# Exploring side-chain replacements in a minibinder for GlcG

A phenylalanine on a helix of the bacterial protein GlcG is the landmark of this binding site. Leucines lie nearby, with glycine-rich backbone and scattered charges beyond. Facing it is an 85-residue helical minibinder.

Target sequence: MTSKLTLQQSDRIIDAALRKGRELNAKPLTVAVLDDGGHLKAFRREDQTSVLRPDIAIAKAWGAIGLGISSRELGQLSTDRPAFFASLASLTHGKLIPAPGGILILNHQDEIIGAVGITGDVSDVDECCAIAGVEAAELKTRLPE

Starting binder: HDDDDDDDDLDDEDEIILAQAARLVFFVMNDENGDDFNLDEADELAEELVEVYLDEKEADDLELYLEYFRDRLPAVMREWRRRHH

Modelled complex:
Amino acid sequence: MTSKLTLQQSDRIIDAALRKGRELNAKPLTVAVLDDGGHLKAFRREDQTSVLRPDIAIAKAWGAIGLGISSRELGQLSTDRPAFFASLASLTHGKLIPAPGGILILNHQDEIIGAVGITGDVSDVDECCAIAGVEAAELKTRLPE
Amino acid sequence: HDDDDDDDDLDDEDEIILAQAARLVFFVMNDENGDDFNLDEADELAEELVEVYLDEKEADDLELYLEYFRDRLPAVMREWRRRHH
């Protein structure tokens, strides 16, 4: 029970992710935080973002929960096994975004307690902001290397 | 090198990818069906996914790979239930 993602932690993640975006002079960001069941916990969309950004941010986080890997790693799967990825994407009705910006949120027991998804700038910037958010909430993520 | 032995057994990459896919099948089925998880539908999806996976890597041991995939789904369900019950 005490290991679940809280709203307070989710707000910290979003605040820090957006602050990082400002530090990097990123384009306007959209940030979604999902719980470990893949349900929306918190959301923030900066002004002047396209109508697709909410769906993209949510899908980056959802795919991370669903496969248990970051959306960067999902991108690698899409490159290495495109037919298999297409089958997974079809199963999920397109809720898999194979690009950086979605990362897992882990507690200190390395359990997946949620995910954050960000879109708005190039994918590496989106991911950098997501990492800053999770770290500011004193939580962990898992990325290759 | 002797790639035939690798084709006969699941390697670490295969196990990781199949476990990831089993997790995804669980989340899709659980989200769509709630408590009425449909095992027959999950089994049909598993077979379809494993067939695509094997065809793409040019391997042919369907029973081995499908058995692994099917074993992973209960493990995902147990972990989810442990965290939510």

All structures here are predictions, and effects on binding are computed from them rather than measured. Each trial makes replacements in the binder and is compared with the baseline, the best design so far.

## Trial 1: E13Y

Binder E13, on helix 2, forms a salt bridge with target R81 while sitting near the like-charged D80. Replacing it with tyrosine is expected to reduce affinity. The variant cannot be placed reliably, but the salt bridge probably outweighs the repulsion.

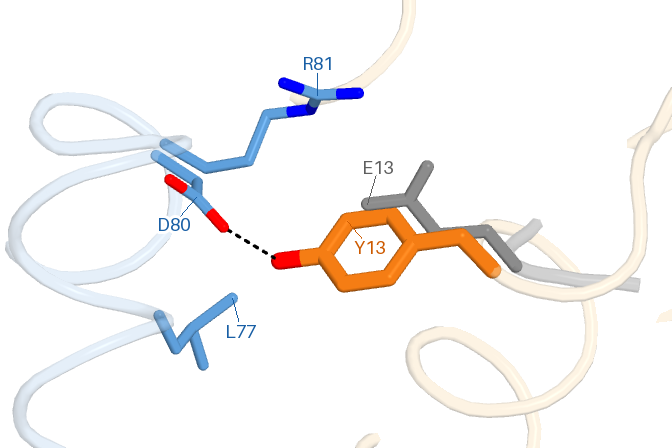
E13Y near target L77, D80 and R81, with the old side chain gray, the new one orange and target residues blue. Each close-up shows one of several predicted models, with close polar atoms joined by dashes; the text goes by what most predictions agree on, which may be fewer bonds.

## Trial 2: Y53D+K57D

On binder helix 3, Y53 rests against target R81 and the landmark F84, while K57 only grazes R81. With aspartate at both positions, predicted affinity decreases sharply. The binding mode becomes uncertain. Losing the aromatic ring is a plausible cause, though the two replacements cannot be separated here.

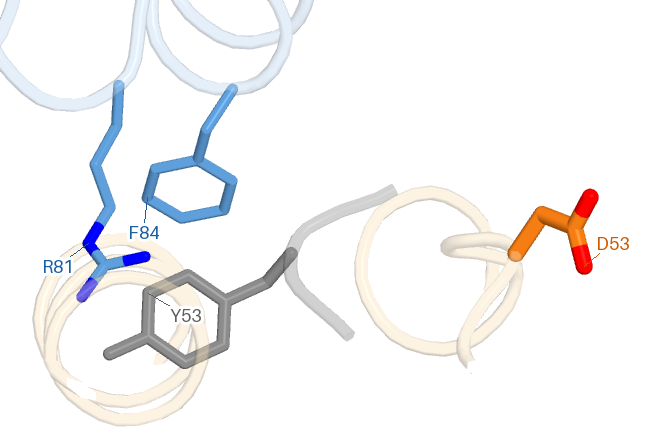
Y53D overlaid on the baseline pose, with target R81 and F84.

## Trial 3: L49Y

Binder L49, a turn earlier, nestles among target F84, S87 and L88. The modelled interaction gets weaker with tyrosine. No dependable arrangement emerges; perhaps the longer, rigid side chain is too bulky for this spot.

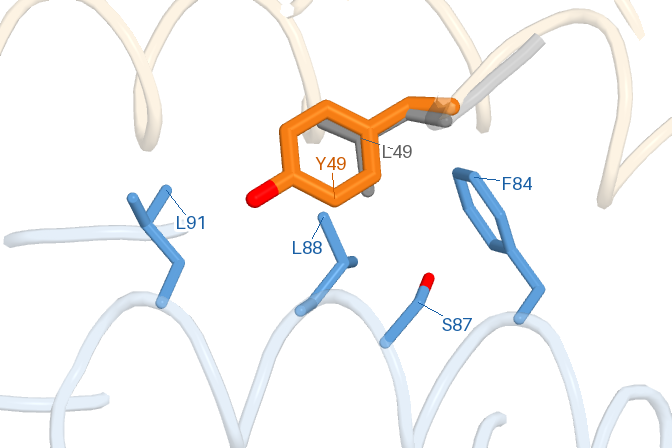
L49Y beside target F84, S87, L88 and L91.

## Trial 4: Y53Q

Glutamine alone replaces the binder tyrosine lying against target R81 and F84. This is predicted to be strongly deleterious. The complex is poorly defined, suggesting that a polar amide cannot substitute for a ring suited to both arginine and phenylalanine neighbours.

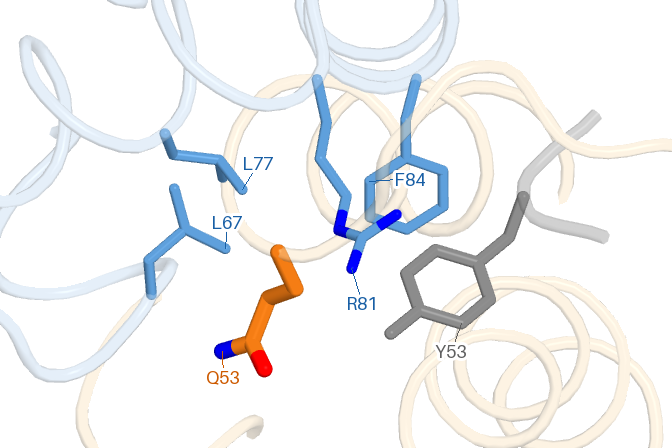
Y53Q overlaid on the baseline pose, with target L67, L77, R81 and F84.

## Trial 5: I17V+R83L

Binder I17 touches target L77 and F84. On helix 4, binder R83 forms salt bridges with target D36 and E111 and a hydrogen bond to the I112 backbone. Predicted affinity decreases with this pair.

Valine keeps both of the isoleucine's partners, whereas leucine merely leans on E111. The lost polar bonds are the likelier cause, although the smaller valine may contribute.

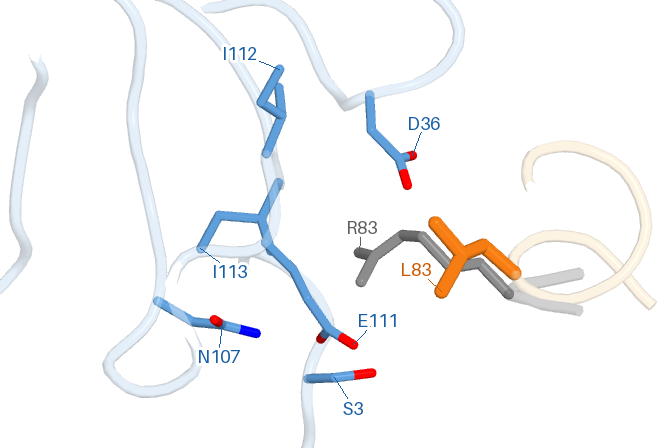
R83L among target S3, D36, N107, E111, I112 and I113.

## Trial 6: D31E+R82Q

Binder D31 brushes target H39, and binder R82 pairs with target E111. The combination is predicted to be roughly neutral, so the baseline stays.

The longer E31 reaches target K95 to form a salt bridge, while Q82 gives up the one with E111. Binder R83 also loses its I112 hydrogen bond. The gain and losses may cancel.

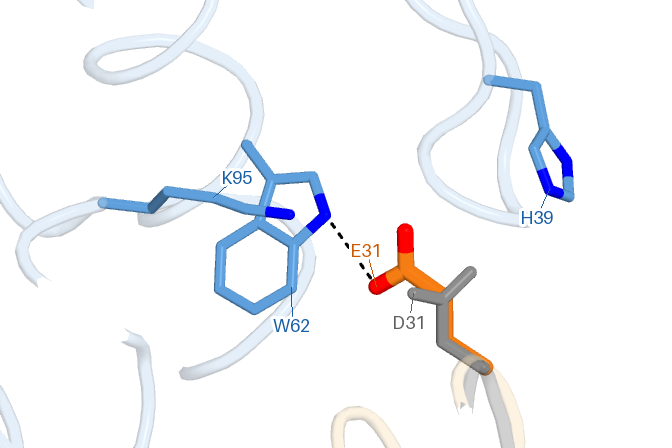
D31E with target H39, W62 and K95.

## Trial 7: Y53K

Lysine now takes the place of the binder ring that meets target R81 and F84. The modelled interaction gets much weaker, and the binder's position is unresolved. A positive charge beside R81 could hurt, but the neutral glutamine's similar result points to the missing ring as the common problem.

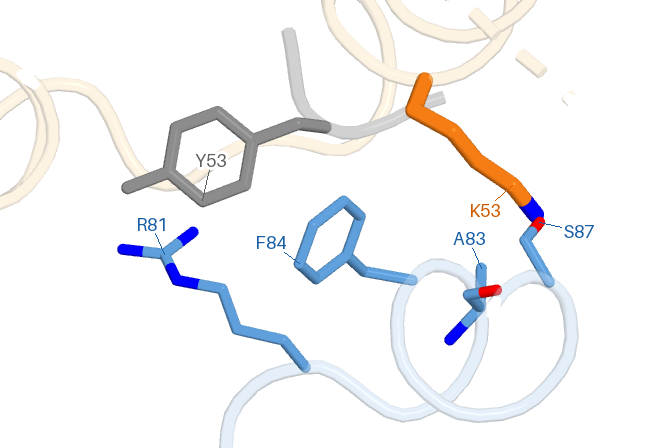
Y53K overlaid on the baseline pose, with target R81, A83, F84 and S87.

## Trial 8: R23Y+L24N

Binder R23 hydrogen-bonds to the backbone of target I65 and lies along G66, L67 and G68. Binder L24 sits among target W62, G66, L67, L88 and T92, with a backbone hydrogen bond to G66. Replacing both is expected to reduce affinity greatly.

No trustworthy complex results. Asparagine seems ill suited to the largely nonpolar pocket, and tyrosine may be unable to reproduce arginine's hydrogen bond.

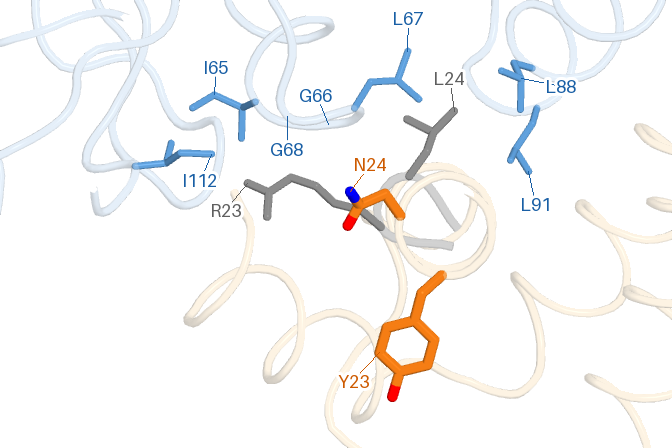
R23Y and L24N overlaid on the baseline pose, with target residues including I65, G66, L67 and L88.

## Trial 9: R23M+F27N

Binder R23, which bonds to the target's I65 backbone, changes alongside F27, which covers target G37, I65 and G66. Predicted affinity decreases steeply, and the docking is uncertain. Methionine's side chain cannot donate that hydrogen bond, and asparagine offers less flat surface than a ring. Either could be responsible.

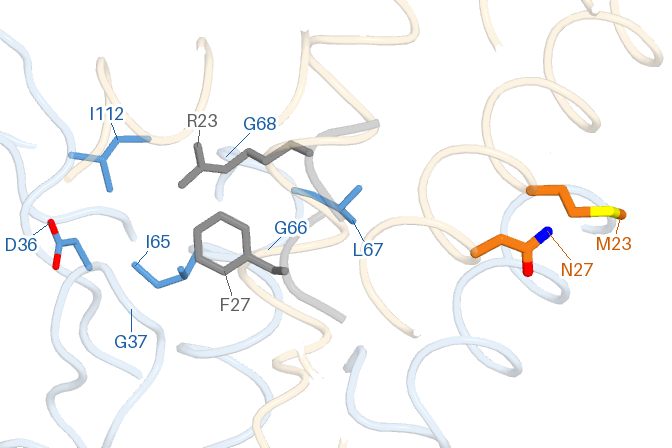
R23M and F27N overlaid on the baseline pose, with target residues including G37, I65, G66 and G68.

## Trial 10: F27H

Histidine replaces the binder phenylalanine over target G37, I65 and G66. The modelled interaction gets stronger, and this design becomes the baseline.

H27 stays against G66. Elsewhere, binder D31 gains a hydrogen bond to target H39 and binder W80 meets target D36 and G37, while binder L49 slips off target F84. A smaller, more polar ring may preserve cover over the glycine while letting its neighbours settle closer.

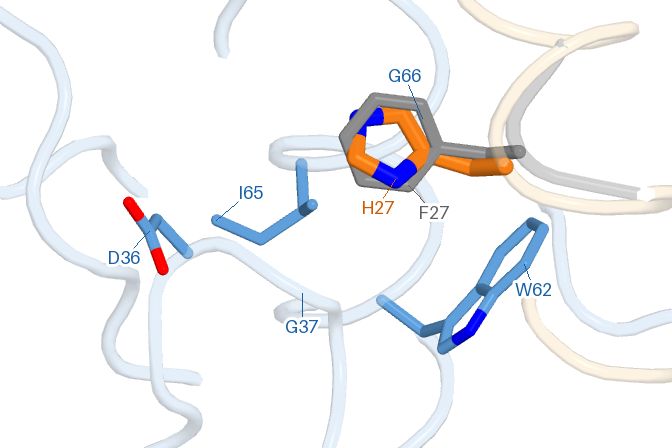
F27H with target D36, G37, W62, I65 and G66.

## Trial 11: A21L+L24H

Binder A21 touches target F84, and binder L24 fills the pocket lined by target W62, L67 and L88, here also reaching L96. The pair is predicted to be highly deleterious. With no credible structure, the reason is tentative: leucine may crowd F84, or histidine may be too polar for the pocket.

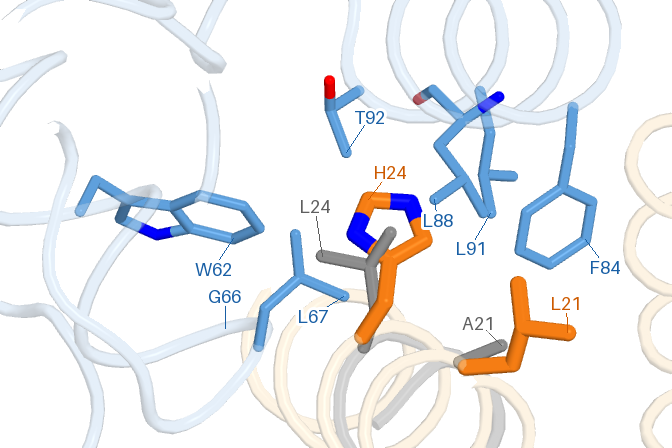
A21L and L24H overlaid on the baseline pose, with target residues including W62, L67, F84 and L88.

## Trial 12: R23Y+L24Q

These replacements remove binder R23's bond to the target backbone and L24's leucine side chain from the adjoining pocket. The modelled interaction gets far weaker, with no clear binding orientation. Glutamine's extra length over asparagine brings no rescue, consistent with a nonpolar preference, though R23Y again confounds the comparison.

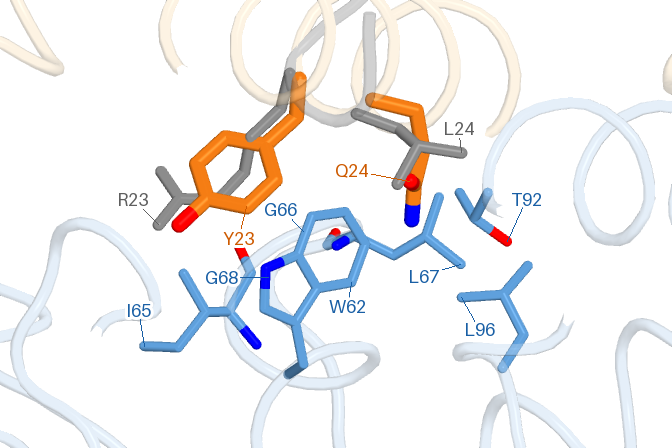
R23Y and L24Q overlaid on the baseline pose, with target residues including W62, I65, G66 and L67.

## Trial 13: D31E+L45M

In the baseline, binder D31 hydrogen-bonds to target H39, and binder L45 contacts target L91. Together, the replacements are expected to enhance affinity, and both are carried forward.

E31 trades H39 for a salt bridge with target K95, as in trial 6, but this time binder R82 is retained. M45 keeps the L91 contact, while binder A21 loses touch with target F84. The salt bridge is an appealing explanation, but the flexible methionine could also help.

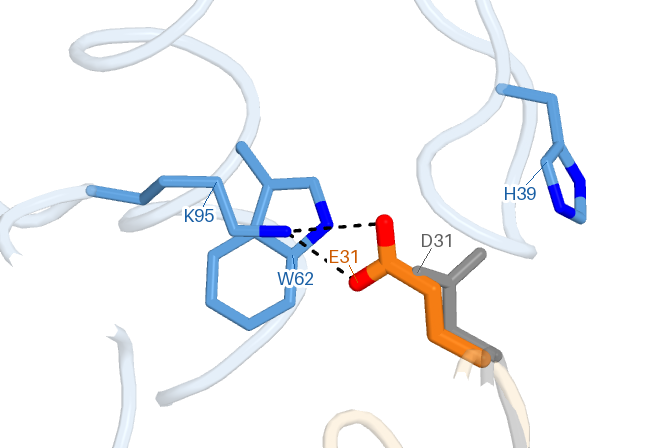
D31E beside target H39, W62 and K95.

## Trial 14: V28N+Y53K

Binder V28 rests on target L91, and binder Y53 on target R81 and F84. Predicted affinity decreases drastically, leaving the pose in doubt. Y53K had a large effect by itself, so little can be concluded about V28N.

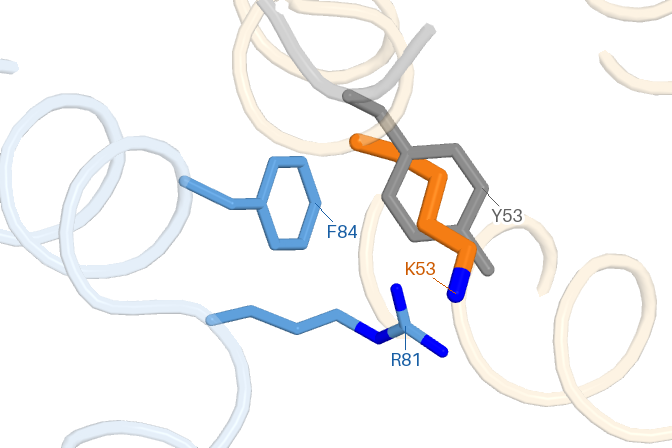
Y53K overlaid on the baseline pose, beside target R81 and F84.

## Trial 15: R70L+M77R

Neither R70 nor M77, both on binder helix 4, makes consistent contact with the target. The pair is predicted to be beneficial and joins the baseline.

The new side chains also make no lasting target contact. Binder A21 regains target F84, and binder R83 swaps its hydrogen bond to target I112 for one to K4, among other shifts. The contacts do not explain the gain; an indirect effect on the binder's fold is possible.

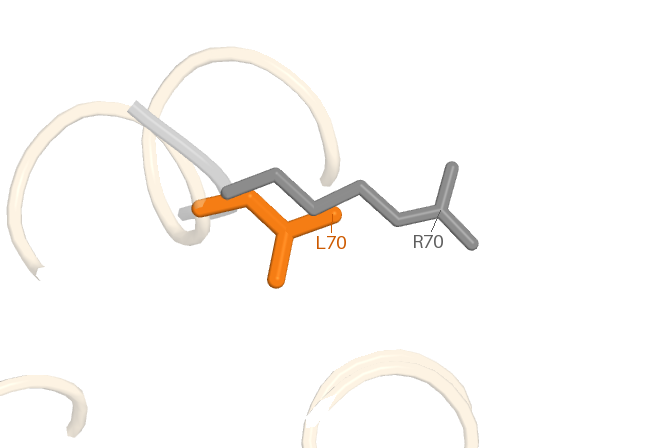
R70L, with no target residue close enough to draw.

## Trial 16: R23N+N30R

Binder R23 lies along target I65 through G68, whereas binder N30 has no regular partner. This pair is expected to reduce affinity substantially, and the baseline stands.

N23 loses steady contact with the target, R30 only skims target G37, and binder E13 loses its salt bridge to target R81. Asparagine is probably too short to reach the backbone, and the relocated arginine does not appear to compensate.

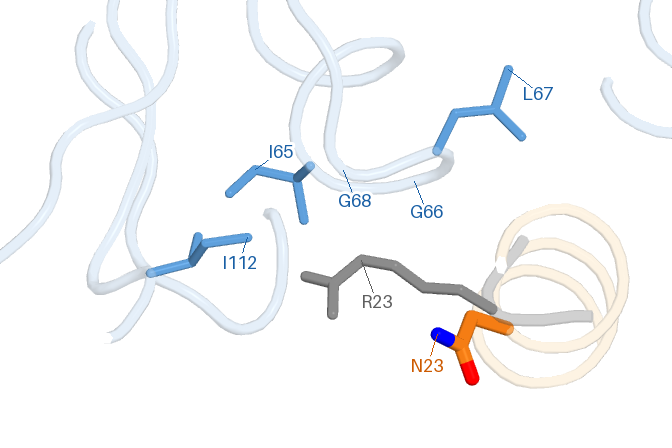
R23N with target I65, G66, L67, G68 and I112.

## What the predictions favor

The best design, from trial 15, carries F27H+D31E+L45M+R70L+M77R. Its interface is confidently modelled, and its predicted affinity is much higher than the starting binder's.

Final binder: HDDDDDDDDLDDEDEIILAQAARLVFHVMNEENGDDFNLDEADEMAEELVEVYLDEKEADDLELYLEYFLDRLPAVRREWRRRHH

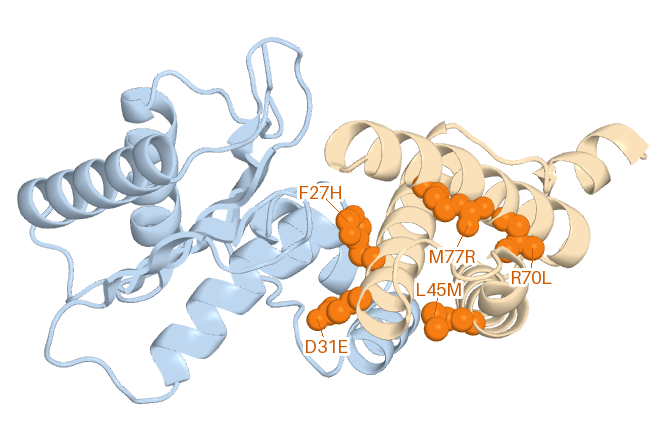
The final complex, with the target pale blue, the binder pale orange and side chains that differ from the start as orange spheres.

Around target F84, the predictions favor an aromatic Y53 on the binder and leucine rather than tyrosine at 49, alongside the retained I17 and A21. Along the target's G66 stretch, they favor binder R23 reaching the backbone, nonpolar L24 in the pocket and a compact histidine ring at 27. The evidence for R23 and L24 comes only from paired replacements. Binder V28 and M45 supply nonpolar cover for target L91.

At the edges, the favored design matches charges: binder E13 with target R81, binder E31 with target K95, and binder R82 and R83 with the target's acidic D36/E111 patch. The models argue against losing the ring at 53, putting polar side chains at 24, or giving up the arginine at 23 or established salt bridges.